The target is the small subunit of exodeoxyribonuclease 7 from Succinivibrionaceae, possibly one domain of it.

Target sequence: MSDNKMHSLEERFAQLQEIISKLEQGNLSLDESIEAYTAGMKLAASCRSTLDEMQAKVQAAREQAQVVTATNAPSGTNQ

Starting binder, a nanobody numbered sequentially along the chain: QVQLQESGGGLVQPGGSLRLSCAASGTIYKKATRGWYRQAPGKERELVASIMIFRITEYAESVEGRFTISRDNVKNTLYLQMNSLKPEDTAMYYCRDERYDSWGQGTQVTVSS

Co-folded model of the target and the binder:
Amino acid sequence: MSDNKMHSLEERFAQLQEIISKLEQGNLSLDESIEAYTAGMKLAASCRSTLDEMQAKVQAAREQAQVVTATNAPSGTNQ
Amino acid sequence: QVQLQESGGGLVQPGGSLRLSCAASGTIYKKATRGWYRQAPGKERELVASIMIFRITEYAESVEGRFTISRDNVKNTLYLQMNSLKPEDTAMYYCRDERYDSWGQGTQVTVSS
């Protein structure tokens, strides 16, 4: 079972794909197309924000692992 | 141009429920993105939930599963059903129409034992 953040990201991608499909169908009025484009931009920004949070968590976990490894390693070469 | 009026706030015990309403009048586009935002004392206003075209919804992580946004395009009214309320949900709740960048005056929700 994926955590809430991964599940929510997948849902947002599916919603983005739905918006793109409706825009490509060509059945939207001008006003509807503006709203769909705006909704797509908001969803894309939300996806980027979630991805940035995940990258920060991965980076923090890598830095934690490196600290543990460096503390236990027989020699720490910093070059 | 669009006028927004919130109602339905009040005092409720933890675990309780409230339903907020936001009636729209004036210049209305029924498919505009609308949302609920909240601001607790000493905090910045934050998005709680929004509803977009094609009934696409978005929720803040802290309220997902407990709150439901919906709208009635015949009555031009936006709703927020709030279940399993917690003290940290205490805030002034604002309705926003994002097409016209318009805000209501807010309705207070207070959750306390």
């Amino acid at each position: 079972m994926s955590d809430n953040k991964m599940h929510s990201l997948e849902e947002r991608f599916a919603q983005l794909q739905e918006i793109i499909s409706k825009l490509e169908q060509g059945n939207l009025s001008l006003d509807e197309s503006i709203e769909a484009y705006t909704a797509g931009m908001k969803l894309a920004a939300s996806c980027r924000s979630t991805l940035d949070e995940m990258q920060a968590k991965v980076q923090a976990a890598r830095e934690q692992a490196q600290v543990v490894t460096a503390t236990n390693a027989p020699s720490g070469t910093n070059q | 141009q669009v006028q927004l009026q919130e109602s339905g706030g009040g005092l409720v015990q933890p675990g309780g429920s409230l339903r907020l309403s936001c009636a729209a009048s004036g210049t209305i586009y029924k498919k505009a993105t609308r949302g609920w935002y909240r601001q607790a004392p000493g905090k910045e206003r934050e998005l709680v939930a929004s509803i977009m075209i094609f009934r696409i919804t978005e929720y803040a992580e802290s309220v997902e599963g407990r709150f439901t946004i919906s709208r009635d395009n015949v009555k031009n009214t936006l709703y927020l059903q709030m279940n399993s309320l917690k003290p940290e949900d205490t805030a002034m709740y604002y309705c926003r129409d994002e097409r016209y960048d318009s805000w209501g005056q807010g309705t207070q929700v207070t959750v306390s034992s």

Every structure and every outcome below is a computer prediction; none has been measured at the bench.

K31Y/A32K/F54D in the binder: likely a far poorer binder than the template, which at this point is the starting design. Residues 31 and 32 sit in CDR1, and 54 sits in CDR2. In the template, K31 packs on the target's E32 and forms a salt bridge with it, A32 only grazes E35, and F54 packs on I19, K22, L28 and A36. The model cannot place any of the three new side chains with confidence. One plausible factor is the aspartate, which puts a charge where a greasy ring was, but three swaps made together cannot be separated. The template stays as it was.

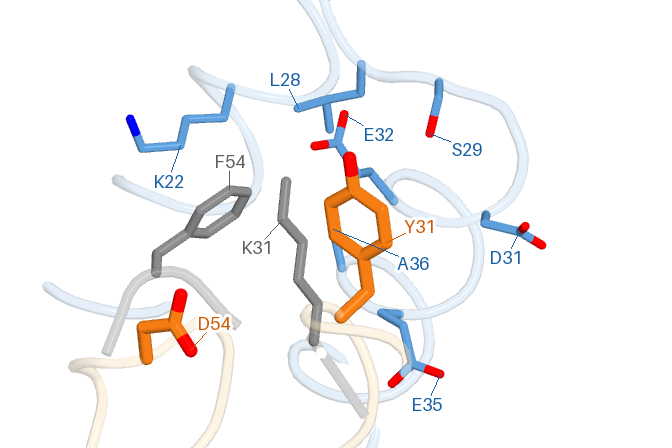
The binder's K31Y and F54D laid onto the earlier design's pose, old side chains in gray and new in orange, with target residues including K22, L28, E32 and A36 in blue. Throughout, dashed lines are the polar contacts of just the one model drawn; a bond that most other predictions lack is treated as absent in the text.

K31R/F54M/R99K binding outlook: likely strongly negative. Position 99 is in CDR3, where the template's R99 makes salt bridges with the target's D31 and E35. Two of these swaps, K31R and R99K, keep the positive charge; F54M trades an aromatic ring for a flexible, still greasy chain. Again the model settles on no reliable placement for the new residues. The loss of the ring may matter, since the charges are conserved, but this candidate alone cannot show it. The template is unchanged.

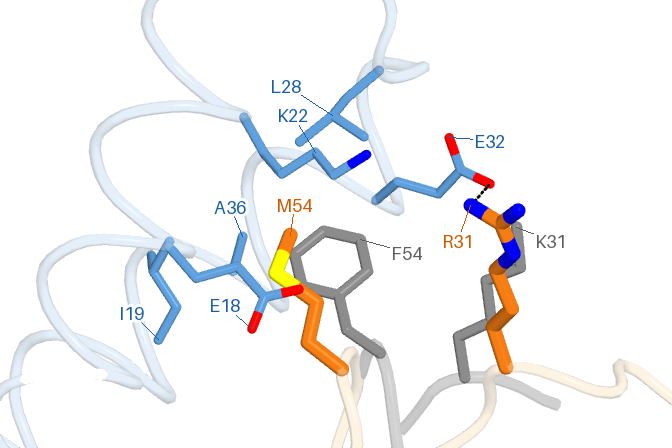
The binder's K31R and F54M, shown with target residues including I19, K22, L28, E32 and A36.

The K31R variant — drop; it is predicted to bind the target worse. This candidate takes one swap from the previous set and tests it alone. Arginine at 31 does just what lysine did, packing on the target's E32 and forming a salt bridge with it, and the binder's I56 even picks up packing on L43. The listed contacts therefore do not explain the loss. The lesson is a cautious one: an interaction that looks the same on paper need not score the same. The template keeps K31.

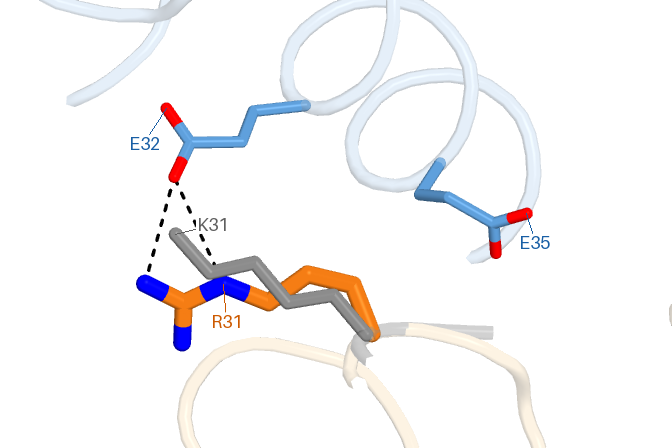
The binder's K31R beside the target's E32 and E35.

Y29T/F54G/I56V in the binder: likely a far poorer binder than the template. Y29, in CDR1, packs on the target's D31 and E35, and its side chain hydrogen-bonds to the backbone of E32. F54 covers I19, K22, L28 and A36, while I56, also in CDR2, packs on Q15 and I19. All three swaps shrink the side chain, and none of the new residues gets a trustworthy position. Lost bulk across the surface is a reasonable inference, though the share owed to each swap is unknown. The template does not change.

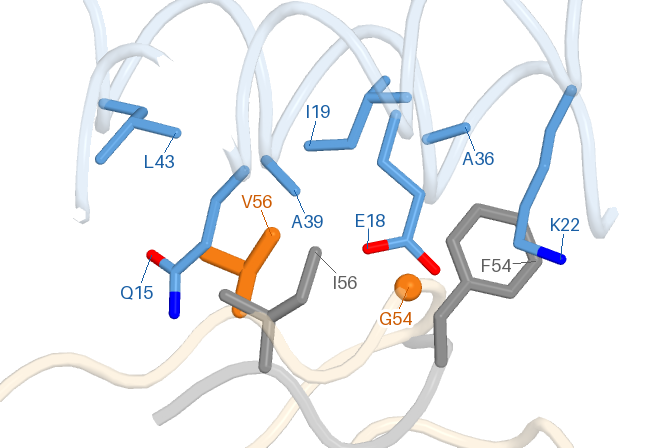
The binder's F54G and I56V, with target residues including Q15, I19, K22, A36 and L43.

A32G binding outlook: likely neutral. In the template, A32 makes only slight contact with the target's E35, and glycine does the same. I56 gains packing on L43, with no visible benefit to the predicted ranking. Removing a single methyl group from a spot that hardly meets the target probably costs little. With nothing gained, the template keeps A32.

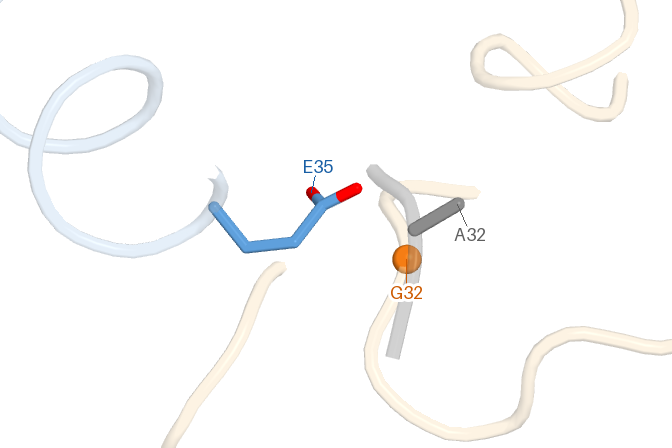
The binder's A32G beside the target's E35.

The F54L variant — drop; it is predicted to bind the target far worse. Here position 54 is tested on its own. Phenylalanine packs on the target's I19, K22, L28 and A36; leucine is also greasy, yet the model finds no dependable placement for it. Since hydrophobic character is kept while the flat ring is lost, the ring itself is the likely asset. F54 remains in the template.

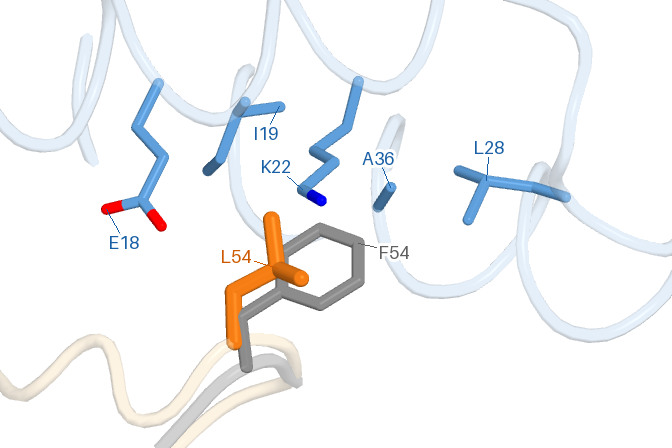
The binder's F54L, with the target's E18, I19, K22, L28 and A36.

I53L in the binder: likely a poorer binder than the template. I53 is the CDR2 neighbor of F54 and packs on the target's E32, E35 and A36. Leucine has the same number of carbons and similar greasiness, but it branches at a different point, and its position in the model is uncertain. Side-chain shape is therefore a likelier culprit than polarity. The template keeps I53.

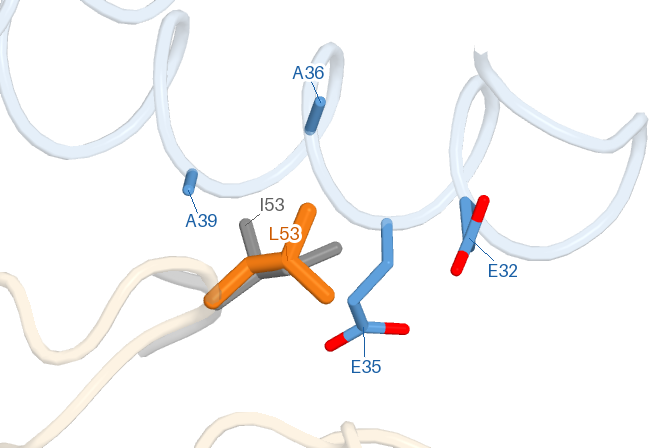
The binder's I53L, with the target's E32, E35, A36 and A39.

F54Y binding outlook: likely positive. Tyrosine keeps the aromatic ring and adds a hydroxyl group. It still packs on the target's I19 and K22, gives up the packing on L28 and A36, and gains a hydrogen bond to E32. Around it, M52 now packs on K42 and I56 on L43, while I53 loses A36 and R99 loses its salt bridge with E35. A ring with a polar edge plausibly suits a patch that mixes greasy and charged residues. This swap is carried forward, so the template now has Y54.

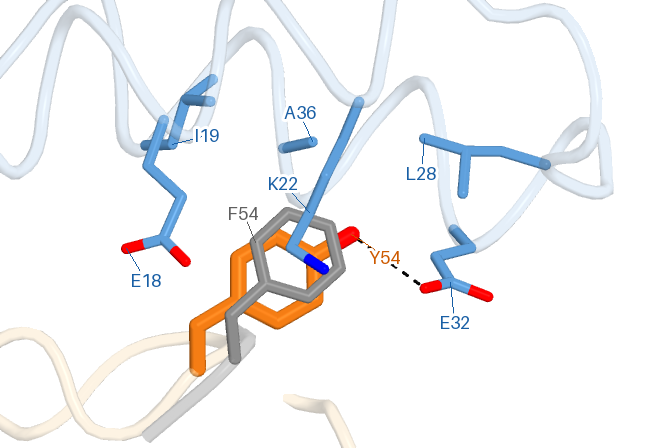
The binder's F54Y, with target residues including I19, K22, L28, E32 and A36.

The I56K variant — drop; it is predicted to bind the target far worse. In the new template, I56 packs on the target's Q15, I19 and L43. Lysine has no confident placement there. Putting a charged group against I19 and L43 is likely unfavorable, and the target's K42 is close enough to this region that added positive charge may not help either. The template keeps I56.

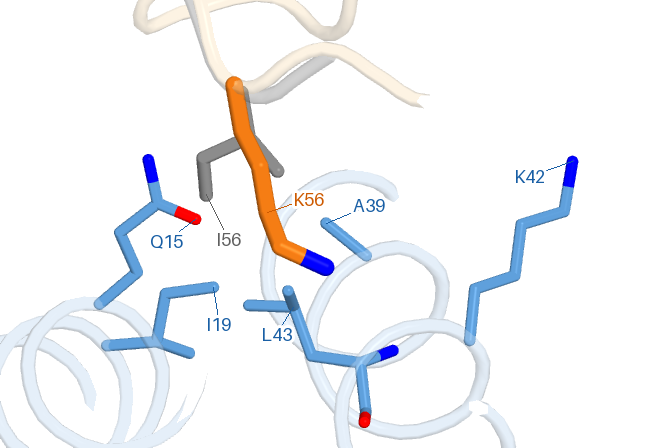
The binder's I56K laid onto the earlier design's pose, with the target's Q15, I19, A39, K42 and L43.

E58F in the binder: likely a better binder than the template. Position 58 lies at the end of CDR2. In the starting design E58 has a salt bridge with the target's R12, but in the current template it makes only faint contact with K42. Phenylalanine packs on R12, K42 and L43 instead. M52 adds packing on T38, and the backbone of T57 hydrogen-bonds to R12. There are costs: E61 loses its salt bridge with K5, and E98 loses its own with K42. The broad, greasy ring probably covers more of this surface than glutamate could. The template now carries Y54 and F58.

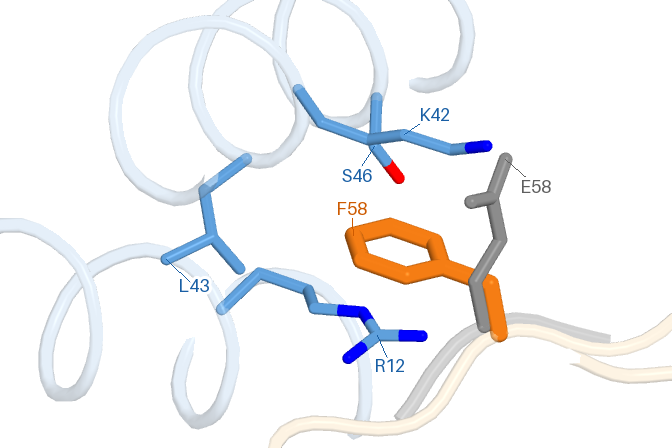
The binder's E58F, with the target's R12, K42, L43 and S46.

K31G binding outlook: likely neutral. The swap deletes the whole lysine side chain, and with it the packing on the target's E32 and the salt bridge. Glycine has only marginal contact with E35, while the binder's Y54 gains packing on E32. A salt bridge that can vanish without a predicted penalty was probably contributing little on balance. The template keeps K31 for now.

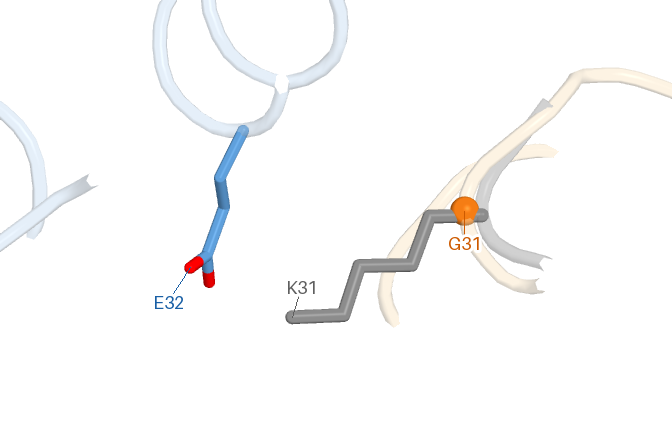
The binder's K31G beside the target's E32.

The K30R/K31G/Y100R variant — keeper; it is predicted to bind the target better. K30 in CDR1 has no steady contact in the template, and R30 reaches E32 only lightly. G31 again sits loosely near E35. Y100 in CDR3 touches nothing consistently, and neither does R100. Elsewhere, Y29 exchanges its hydrogen bond to the backbone of E32 for one to E35, the backbone of T33 hydrogen-bonds to E35, and I53 regains packing on A36. K31G alone looked neutral, so the gain seems to need K30R, Y100R or the combination; added positive charge near an acidic stretch is a possible reason. All three swaps enter the template.

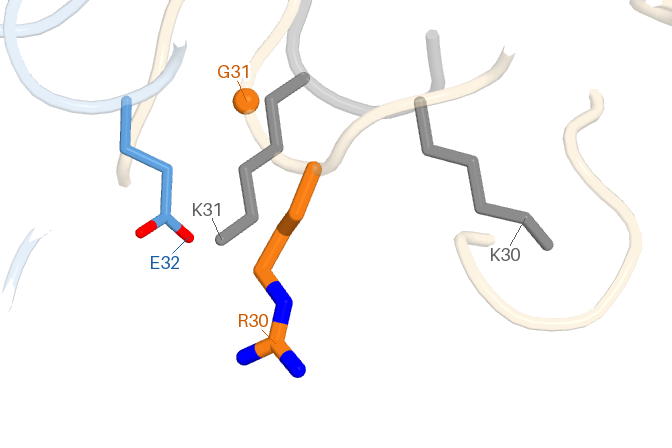
The binder's K30R and K31G beside the target's E32.

Y29T/S50K/I53L in the binder: likely a far poorer binder than the template. Y29 now packs on the target's D31 and E35 and hydrogen-bonds to E35; S50, in CDR2, makes slight contact with K42; I53 packs on E32, E35 and A36. None of the replacements is placed reliably. I53L alone was already unfavorable in the starting design, and S50K brings a positive charge toward the target's K42, which may repel it. The individual shares remain unresolved, and the template stands.

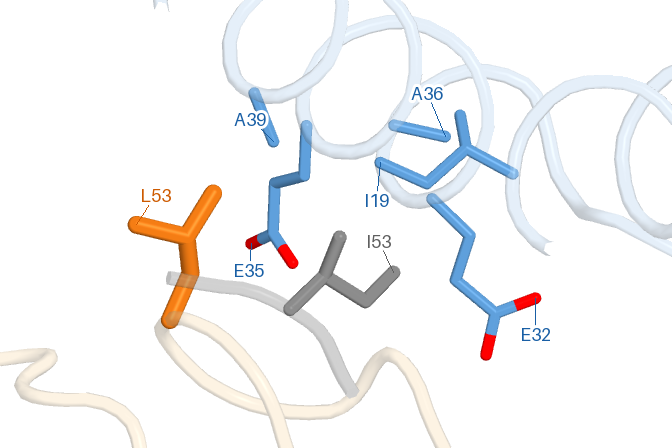
The binder's I53L, with the target's I19, E32, E35, A36 and A39.

F58E binding outlook: likely strongly negative. This candidate reverses an earlier swap inside the improved template. F58 packs on the target's R12, K42 and L43, whereas E58 only skims R12, L43 and S46, and M52 loses its packing on T38. Glutamate has the right charge to attract R12 and K42, but here it forms no salt bridge with either, so lost ring packing is the likelier explanation. F58 stays.

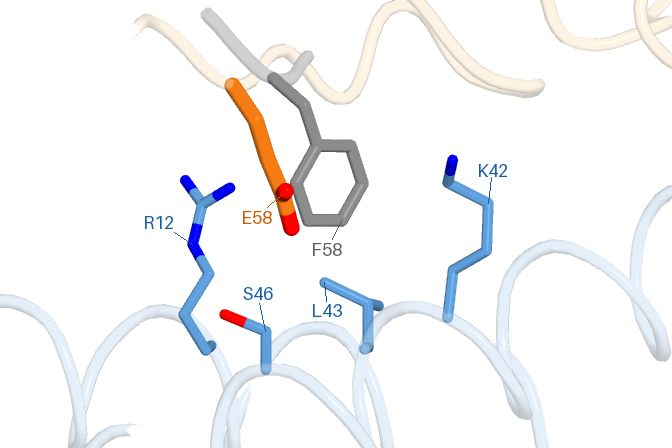
The binder's F58E, with the target's R12, K42, L43 and S46.

The Y54A variant — drop; it is predicted to bind the target far worse. Y54 packs on the target's I19 and K22. Alanine leaves little more than a stub, and the model offers no confident position for it. Loss of the large aromatic surface is the simplest reading. The template keeps Y54.

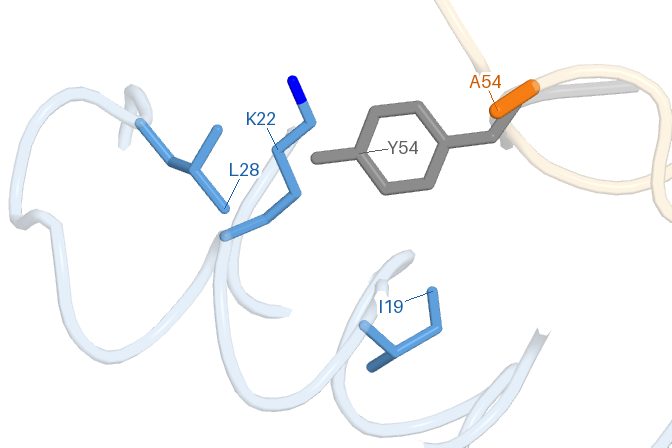
The binder's Y54A laid onto the earlier design's pose, with the target's I19, K22 and L28.

Y54W in the binder: likely on par with the template. Tryptophan packs on the target's I19, K22, L28 and A36, a wider footprint than tyrosine has, and the binder's R30 gains a salt bridge with E32. Even so, no improvement is predicted, and the contacts do not say why. What the result does suggest is that a second large aromatic residue is tolerated here. The template stays with Y54.

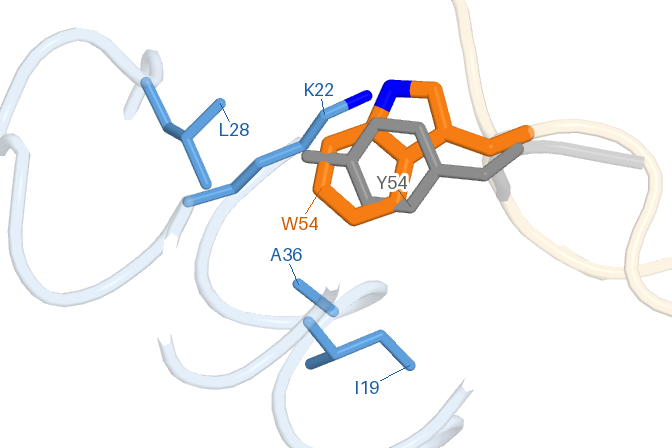
The binder's Y54W, with the target's I19, K22, L28 and A36.

Y54H binding outlook: likely strongly negative. Histidine is aromatic too, but its ring is smaller and more polar than tyrosine's. The packing on the target's I19 and K22 is not reproduced with any confidence. Being aromatic is apparently not enough; size and greasiness probably count as well. Y54 is retained.

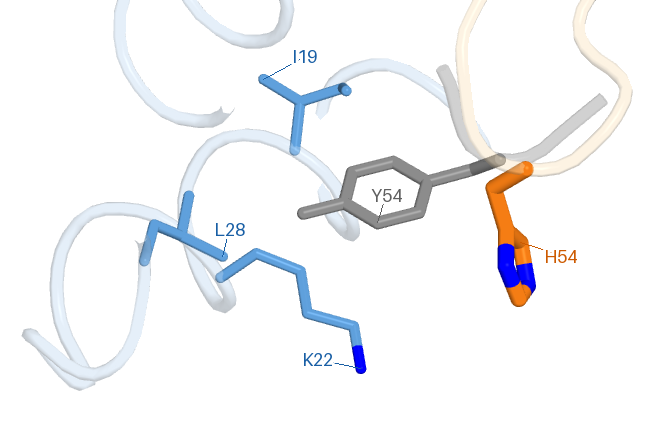
The binder's Y54H laid onto the earlier design's pose, with the target's I19, K22 and L28.

The R30T/M52L/R99T variant — drop; it is predicted to bind the target far worse. R30 has slight contact with the target's E32, M52 packs on T38, A39 and K42, and R99 forms a salt bridge with D31 and packs on I34. The new side chains have no well-defined placement. Two of the swaps remove positive charge facing acidic residues, a likely handicap, but M52L is mixed in and no single swap can be blamed. The template is untouched.

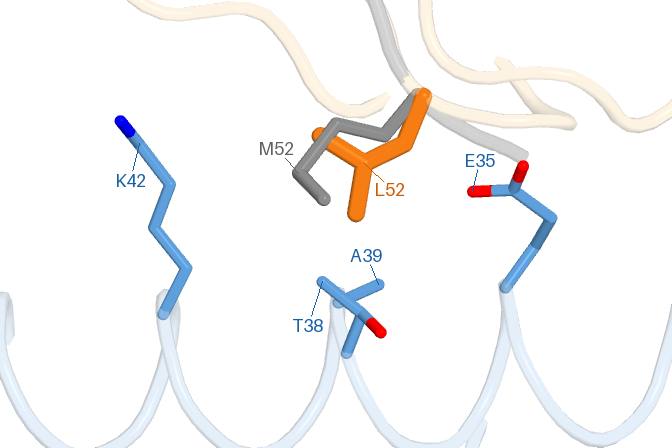
The binder's M52L laid onto the earlier design's pose, with the target's E35, T38, A39 and K42.

Y29E in the binder: likely a far poorer binder than the template. Y29 packs on the target's D31 and E35 and hydrogen-bonds to E35. Glutamate removes the ring and sets a negative charge beside two others, so repulsion is a natural inference. Its modelled position is not reliable. The template keeps Y29.

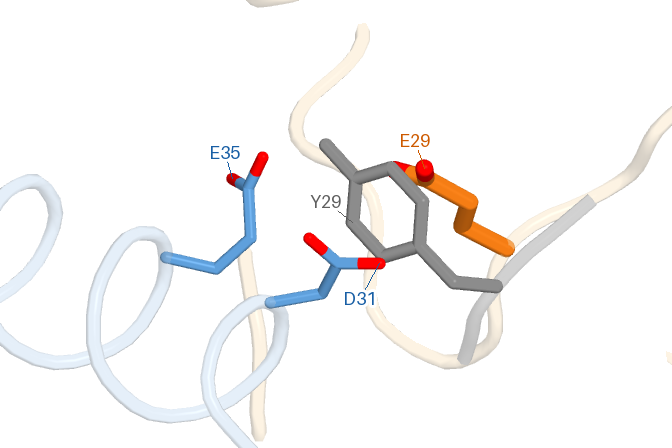
The binder's Y29E beside the target's D31 and E35.

The best design overall is therefore the template formed by K30R/K31G/Y100R on top of F54Y and E58F. It is predicted to bind far better than the starting design, and its modelled interface carries moderate confidence.

Final binder sequence: QVQLQESGGGLVQPGGSLRLSCAASGTIYRGATRGWYRQAPGKERELVASIMIYRITFYAESVEGRFTISRDNVKNTLYLQMNSLKPEDTAMYYCRDERRDSWGQGTQVTVSS

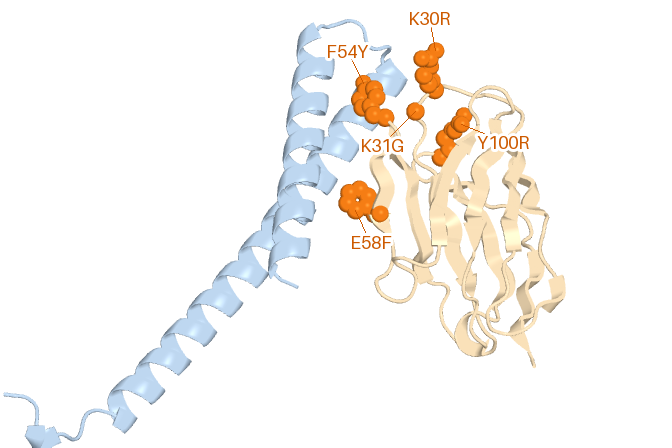
The whole final complex, with the target in pale blue, the binder in pale orange and the side chains that differ from the start as orange spheres.

What does this target want from a binder? The predictions favor a CDR2 that lays large, mostly greasy side chains along the target's helices. Position 54 matters most clearly: it wants a big aromatic residue over I19 and K22. Tyrosine is preferred to phenylalanine and tryptophan matches it, while leucine, alanine and histidine each fail badly alone. Position 58 favors phenylalanine over R12, K42 and L43, and glutamate loses to it in both directions of the swap. Position 56 wants a greasy residue such as isoleucine near I19 and L43, not lysine. Position 53 prefers isoleucine to leucine. M52 also packs well, but its replacement was tried only in company.

The acidic stretch around D31, E32 and E35 asks for something different. Y29 is favored there, and glutamate at 29 is to be avoided; threonine appeared only in losing combinations. R99, with its salt bridge to D31, looks useful, though its swaps were never isolated. T33 hydrogen-bonds to E35 in the final model but was never varied. Not every charge pair pays: at 31, glycine does as well as lysine, and arginine does worse despite keeping the salt bridge. The benefit of R30 and R100 is known only as part of a set. In short, the predictions favor broad aromatic and greasy cover in CDR2, a tyrosine and selected positive charge facing the acids, and no new charges buried against the greasy patch.